# Design review: a minibinder against a Lachnospiraceae DUF3849 domain-containing protein

Target sequence: MKVVELRAERAKIYDLFDNNNHYYSSTDNRGDGGIFVKVQKETEKVLKENYENDKALLERLDKINNILMESDANTYIDVHGKHLSIATARMYLTELGTEHYFKGAVDVCCDSIFDTCMSTHNNLQADFYDRCWVGRNEEVILDPMHLKEKKAEYRVKENSWGYDLLTKVLLSDATTEVSFIE

Starting binder sequence: MKISTDVFSFEFKDGELVFKSERFGSRTFKPGDFGNPDLEIMLAMLALSRLKEGELSEEEVEELLRSIFFQFFR

Modelled complex:
């Protein structure tokens, strides 16, 4: 199967994992003299089935993640003269809403660290190509990299590198083979 | 732009991307939705479908994806 097909299988697990499932029923004293019954409507059969089904989903998720992470680390693309693993490329893409890549770690990582990491990766590439731009009215004195001649090329790279990177990742997901044995 | 197969349909119209499939149902994406993992999976499934049909080369699929991005993000 293709990487994208396995990513879709993983997405099904996130959809099936119902965070409203309960595995036990209890009472709790709320301190006001009231008793709160935690999960009154579920049966022992349902509580057991919820536990077993959700545990099986997590075991399947671990298997899928191990395969996808190994594939991404060992699959390479070429974009703008860079030879990158898919794992590196996904990190640079940042998934444009930092939440997806770090969603499982949101409770541990502060948003400022997250924003800083994402800004650093994207801004360094853009900043580098912006600093390669030789102004219209500039007369170069020392130009060892011939940036005056390359400025049109580097402007295109500045404007398109994120989309070109994403395009290569999507094409890789559609063409890279993985084996998933249930 | 409109693409239909036996498995899904894809339409880009009025600055919105509409995917329809039995698996994902009907999903509408706006320019602010970029980075949604479902959109990434759907676009890669589009690429896979066009490659399997043998109608497009990998290079032509790259051009298709890039065309979608330029229309979607302007």
């Amino acid at each position: 199967m293709k990487v994208v097909e396995l990513r879709a299988e993983r997405a099904k697990i996130y959809d099936l994992f119902d965070n409203n499932n309960h595995y036990y029923s209890s009472t709790d004293n709320r301190g006001d003299g009231g008793i709160f019954v935690k999960v009154q409507k579920e049966t022992e059969k349902v509580l057991k089935e919820n536990y077993e089904n959700d545990k099986a989903l997590l075991e399947r998720l671990d298997k899928i993640n191990n395969i996808l992470m190994e594939s991404d680390a060992n699959t390479y693309i070429d974009v703008h003269g860079k030879h990158l693993s898919i794992a590196t490329a996904r990190m640079y893409l940042t998934e444009l809403g930092t939440e997806h890549y770090f969603k499982g770690a949101v409770d541990v990582c502060c948003d400022s660290i997250f924003d800083t990491c994402m800004s650093t990766h994207n801004n360094l590439q853009a900043d580098f190509y912006d600093r390669c731009w030789v102004g219209r009215n500039e007369e170069v004195i020392l130009d060892p990299m011939h940036l005056k001649e390359k400025k049109a090329e580097y402007r295109v790279k500045e404007n398109s590198w994120g989309y070109d990177l994403l395009t290569k990742v999507l094409l890789s997901d559609a063409t890279t083979e993985v084996s998933f044995i249930e | 732009m409109k693409i239909s197969t036996d498995v899904f349909s894809f339409e880009f119209k009025d600055g919105e991307l509409v995917f329809k499939s039995e698996r994902f149902g009907s999903r509408t994406f706006k320019p602010g939705d970029f980075g949604n993992p479902d959109l990434e999976i759907m676009l890669a499934m589009l690429a896979l479908s066009r490659l399997k049909e043998g109608e497009l080369s990998e290079e032509e699929v790259e051009e298709l994806l890039r065309s979608i991005f330029f229309q979607f993000f302007r």

All structures were model-generated, and all effects on binding were predicted from them rather than measured.

## Design 1: F69->L

Per the predictions, F69->L appeared to boost binding, and it entered the parent sequence. In binder helix 2, F69 had rested against target Y163, L166 and T167, whereas leucine kept only L166. The backbone of binder F73 gained a hydrogen bond to target Y163, and binder R23 lost contact with target K12. The smaller hydrophobic side chain may have let the helix settle more comfortably beside Y163.

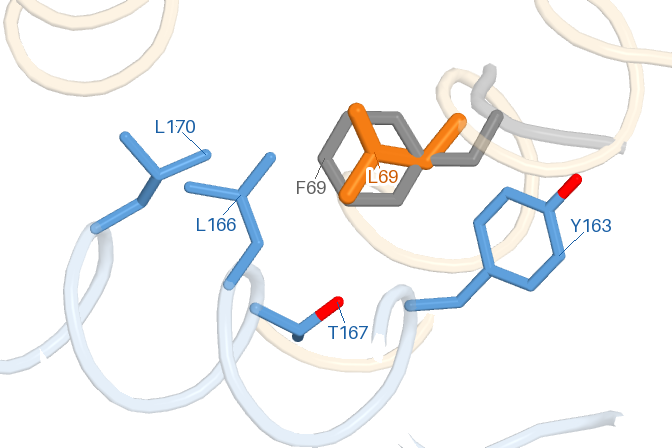
F69->L near target Y163, L166, T167 and L170, with the old side chain gray, the new one orange and target residues blue. Dashes in these pictures mark polar contacts in a single prediction; the discussion ignores those that don't recur across predictions.

## Design 2: A44->S

With A44->S, the parent sequence was matched in predicted binding, so the edit was not kept. A44, in binder helix 1, lay against target V4 and L170. Serine held both contacts and added hydrogen bonds to the target backbone at L170 and A174. Those bonds may only have repaid the cost of taking a hydroxyl group out of water.

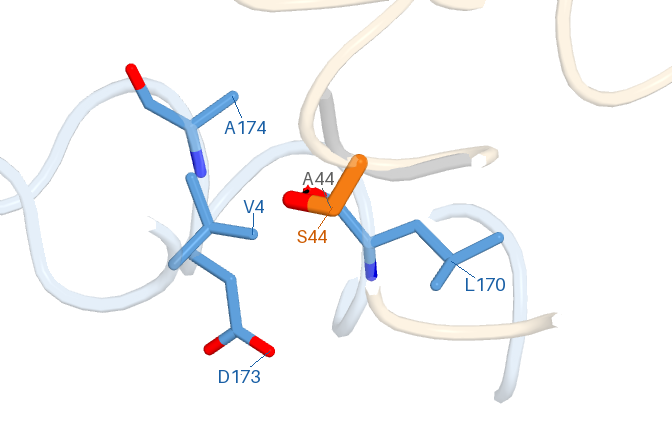
A44->S with target V4, L170, D173 and A174.

## Design 3: F8->M

The computed consequence of F8->M was strengthened binding, and the edit was carried forward. Position 8 lay in a binder loop, where neither phenylalanine nor the more flexible methionine made lasting contact with the target. The contacts did not explain the gain.

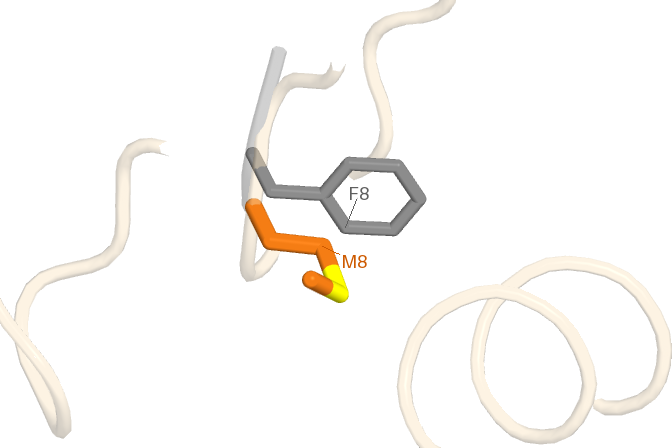
F8->M, with no target residue near enough to be drawn.

## Design 4: A44->S

The modelled interface for A44->S was likely equal to that of the parent sequence, which now included M8. Serine again retained alanine's contacts with target V4 and L170 and bonded to the backbone of L170 and A174. The extra polar interactions brought no evident benefit, and alanine stayed.

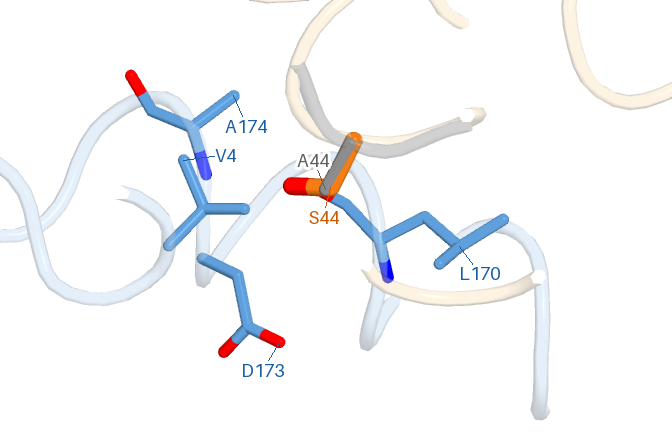
A44->S beside target V4, L170, D173 and A174.

## Design 5: F70->V and F73->L

In the models, F70->V with F73->L appeared to improve binding, and both edits joined the parent sequence. In binder helix 2, F70 had touched target Y163, while F73 had reached Y101, F102 and Y163. Valine and leucine each contacted only Y163, and binder L65 lost its contact with target L171.

Smaller aliphatic side chains may have fitted around the tyrosine ring better than two bulky phenylalanines, despite touching less of the target. Neither edit was tested alone, so the credit belonged to the pair.

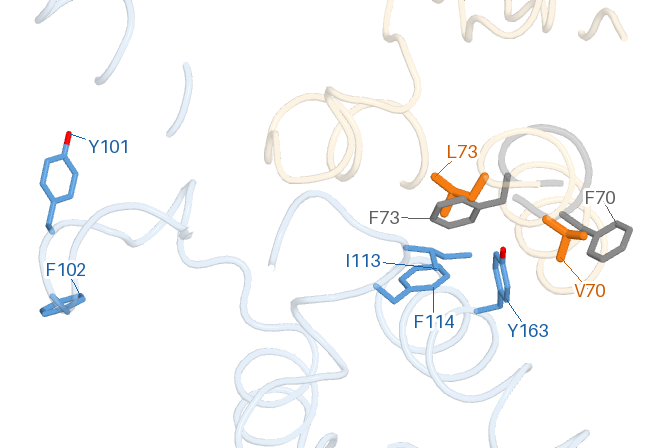
F70->V and F73->L with target Y101, F102, I113, F114 and Y163.

## Design 6: E40->D and L48->M

Against E40->D with L48->M, the parent sequence was predicted to be the far better binder and was retained. In binder helix 1, E40 had formed a salt bridge with target R7 and touched L170, while L48 had lain against target K2, E5 and A174.

The variant could not be placed reliably on the target, leaving its contacts unknown. Aspartate kept the negative charge but was one carbon shorter, so it may have fallen short of R7. This design alone could not separate the two edits.

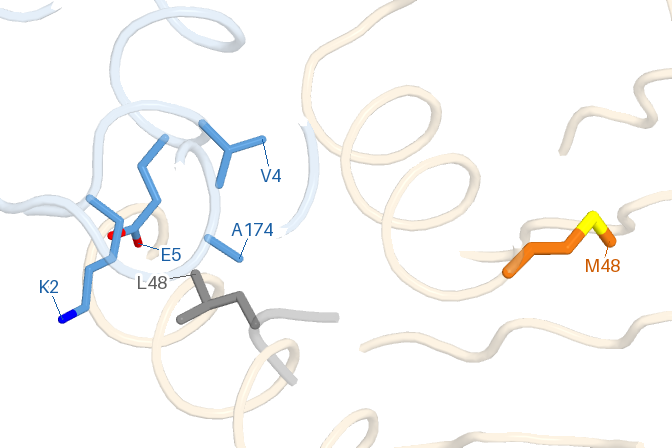
L48->M, with the variant laid onto the parent's pose, near target K2, V4, E5 and A174.

## Design 7: A44->H and E58->M

The predicted consequence of A44->H with E58->M was greatly weakened binding, and both were dropped. Binder A44 had sat against target V4 and L170, whereas E58, in binder helix 2, had only grazed target L171 and T175. No trustworthy binding arrangement emerged for the variant. Crowding by a histidine ring in place of a methyl group was a plausible cause, although a contribution from M58 could not be excluded.

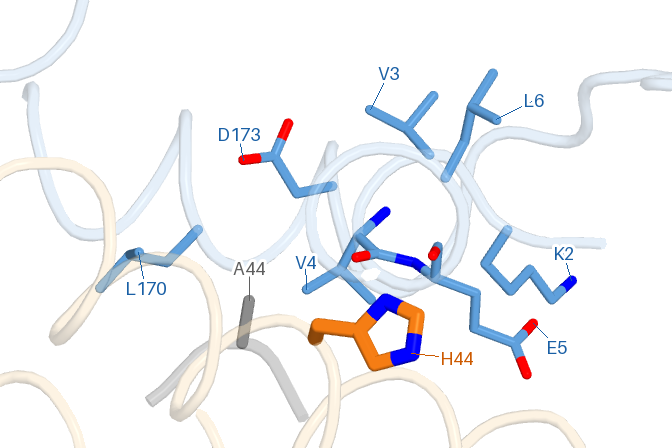
A44->H, with the variant superimposed on the parent's pose, among target K2, V3, V4, E5, L6, L170 and D173.

## Design 8: A44->S

For A44->S, the computed interface was likely on a par with that of the parent sequence, now carrying V70 and L73, and the edit was left out. Serine once more touched target V4 and L170 and hydrogen-bonded to the backbone of L170 and A174. Across three backgrounds, this site seemed to have room for a hydroxyl without rewarding it.

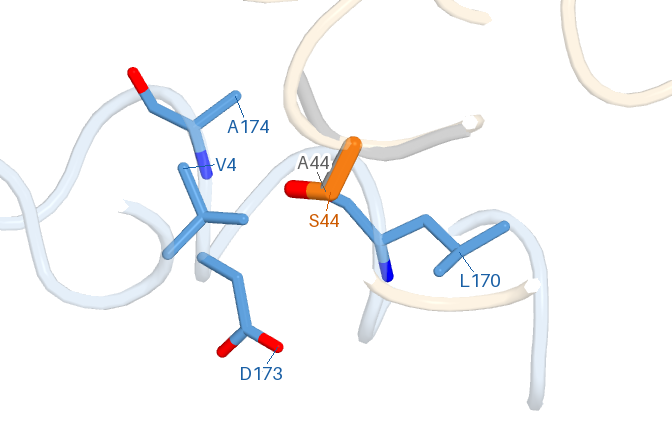
A44->S alongside target V4, L170, D173 and A174.

## Design 9: R23->K

Per the predictions, R23->K appeared neutral for binding and was not adopted. From a binder loop, R23 had formed a salt bridge with target E9 while lying near the like charge of target K12. Lysine lost the bridge and remained near K12, and binder F34 gained a contact with target T98. Either the bridge was worth little, as is common for exposed ion pairs, or the new contact may have offset its loss.

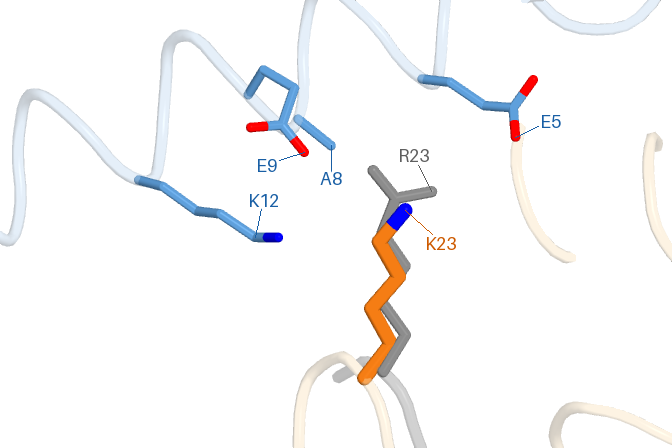
R23->K with target E5, A8, E9 and K12.

## Design 10: P31->K and L48->M

With P31->K and L48->M in place, the parent sequence was matched in modelled binding, and neither edit was kept. Binder loop position 31 made no persistent target contact as proline or lysine. In helix 1, M48 preserved leucine's contacts with target K2, E5 and A174 and also reached V4. Both edits seemed tolerated, though opposing effects could have cancelled.

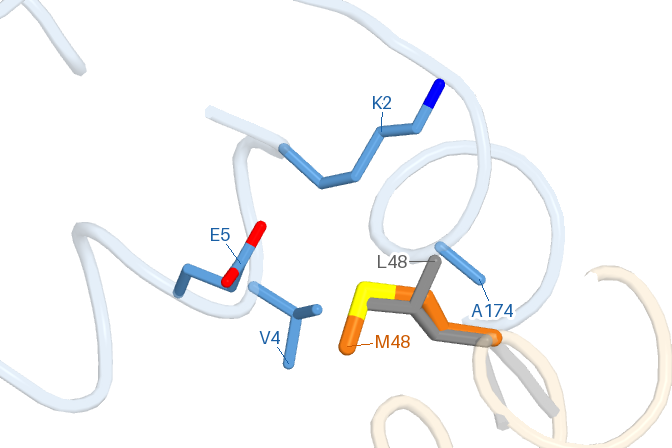
L48->M near target K2, V4, E5 and A174.

## Design 11: A44->M

The computed consequence of A44->M was much weaker binding, so alanine remained. Methionine still touched target V4 and L170 and extended to D173. Meanwhile, binder E40 exchanged its salt bridge with target R7 for one with R90.

The long side chain probably disturbed the close approach of helix 1. A size limit at position 44 would fit the neutral serine designs as well as the large loss in the design containing histidine.

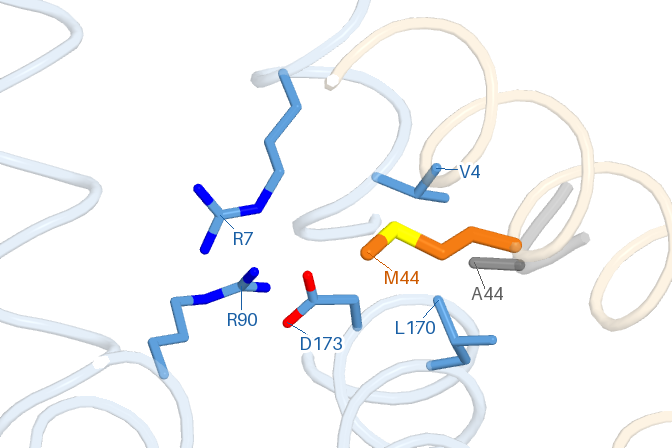
A44->M with target V4, R7, R90, L170 and D173.

## Design 12: L65->V and L73->I

The predicted interface for L65->V with L73->I was likely worse than that of the parent sequence, which kept both helix 2 leucines. Binder L65 had contacted target L170, and valine touched T167, L170 and L171. Position 73 stayed against target Y163, but binder L69 lost its contact with that tyrosine.

Both replacements branch next to the backbone, which tends to suit a helix less well and may have altered the fit around Y163. The loss could not be assigned to either edit.

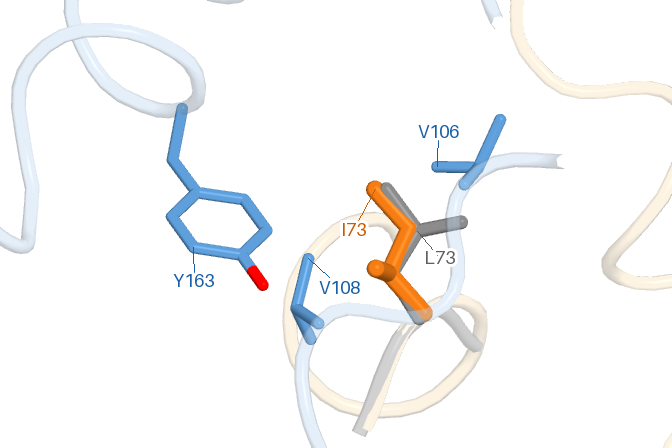
L73->I, with the parent binder laid onto the new pose, near target V106, V108 and Y163.

## Design 13: L48->M

In the models, L48->M alone appeared to leave binding unchanged, and leucine stayed. Methionine again added target V4 to the contacts with K2, E5 and A174, suggesting that either hydrophobic side chain could cover this patch. Its neutrality pointed to E40->D as the likelier cause of the large loss in design 6, although that edit was never tested alone.

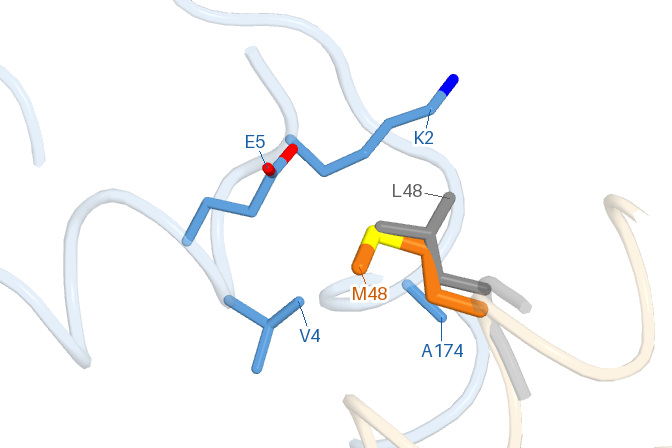
L48->M beside target K2, V4, E5 and A174.

## Design 14: V70->M

With V70->M, the parent sequence was equalled in predicted binding and remained as it was. Both side chains contacted target Y163 from binder helix 2, while binder E40 lost its contact with target L170. The longer methionine found no additional partner, which suggested that valine already supplied the useful hydrophobic contact.

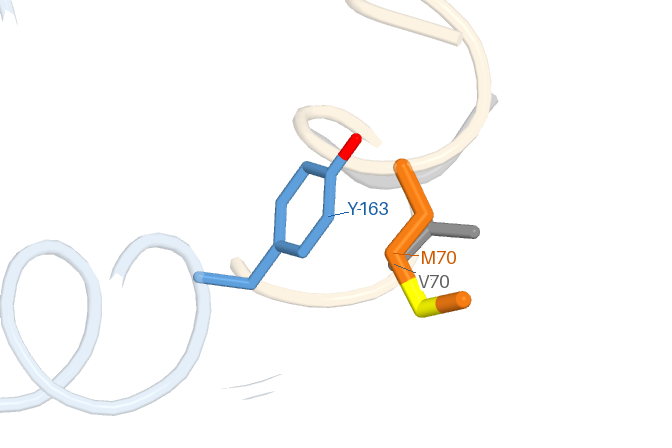
V70->M next to target Y163.

## Design 15: L73->N

The modelled consequence of L73->N was weakened binding, and the edit was discarded. Near the end of binder helix 2, leucine had rested on target Y163. Asparagine touched both F102 and Y163 and formed a hydrogen bond to Y163. That bond probably did not compensate for replacing a nonpolar surface with an amide that had to shed water beside aromatic rings.

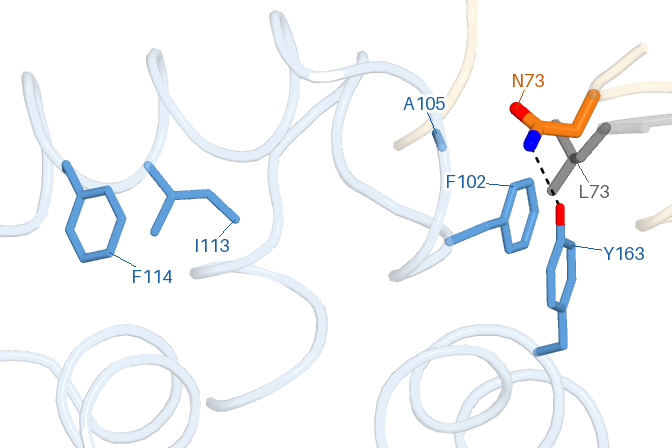
L73->N among target F102, A105, I113, F114 and Y163.

## Design 16: L43->F

For L43->F, the computed interface was likely poorer than that of the parent sequence, so leucine was retained. Either residue contacted target L170 from binder helix 1. With phenylalanine, however, binder E40 lost target L170 and binder L69 lost target Y163. The larger, rigid ring may have disturbed the seating of both helices while gaining no new partner.

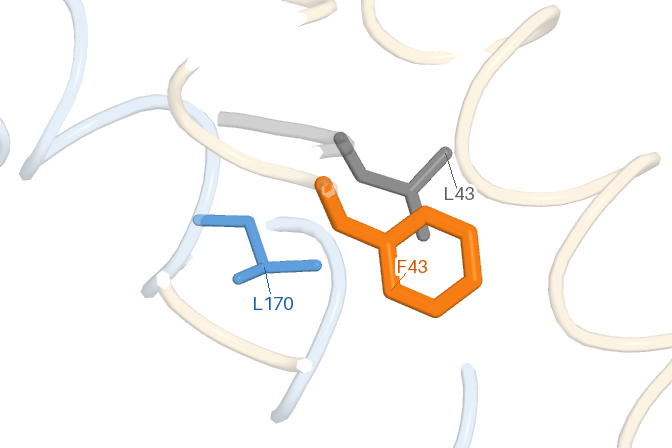
L43->F next to target L170.

## The final design and what the predictions favored

The best design was design 5, which combined F8->M, F69->L, F70->V and F73->L. It was predicted to bind far better than the starting sequence, and its interface was modelled with confidence.

Final binder sequence: MKISTDVMSFEFKDGELVFKSERFGSRTFKPGDFGNPDLEIMLAMLALSRLKEGELSEEEVEELLRSILVQFLR

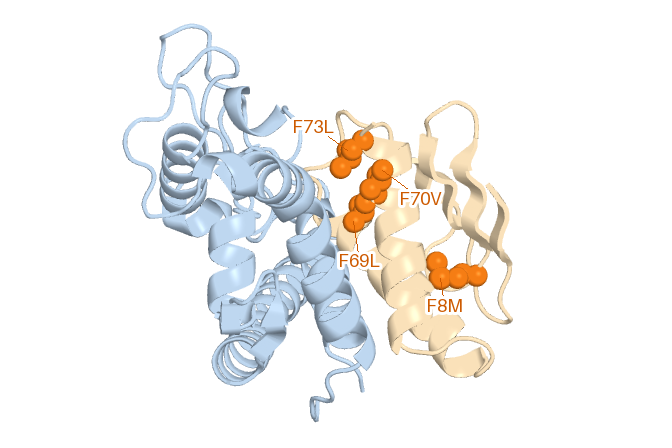
The whole final complex, with the target pale blue, the binder pale orange and side chains that differ from the start as orange spheres.

On binder helix 1, the predictions favored a small residue at position 44 against target V4 and L170, with alanine and serine performing alike. Leucine was preferred to phenylalanine at 43, and either leucine or methionine served at 48. Glutamate at 40 seemed worth keeping for its salt bridge to target R7, on indirect evidence. Binder I41 and M45 covered target V4, E5, R7 and A8 but were never varied.

On helix 2, the predictions favored aliphatic side chains around target Y163 and L166: leucine at 69 and 73, and valine or methionine at 70. Binder L65 met target L170, while binder E62 and R66 formed salt bridges with target K168 and D164, respectively, whose importance went untested.

The predictions argued against bulk at binder position 44, phenylalanine at 43, asparagine at 73, the pairing of V65 with I73, and probably a shorter acid at 40. Added hydrogen bonds or contacts did not reliably help. This target appeared to favor nonpolar side chains sized to let both helices sit closely against it.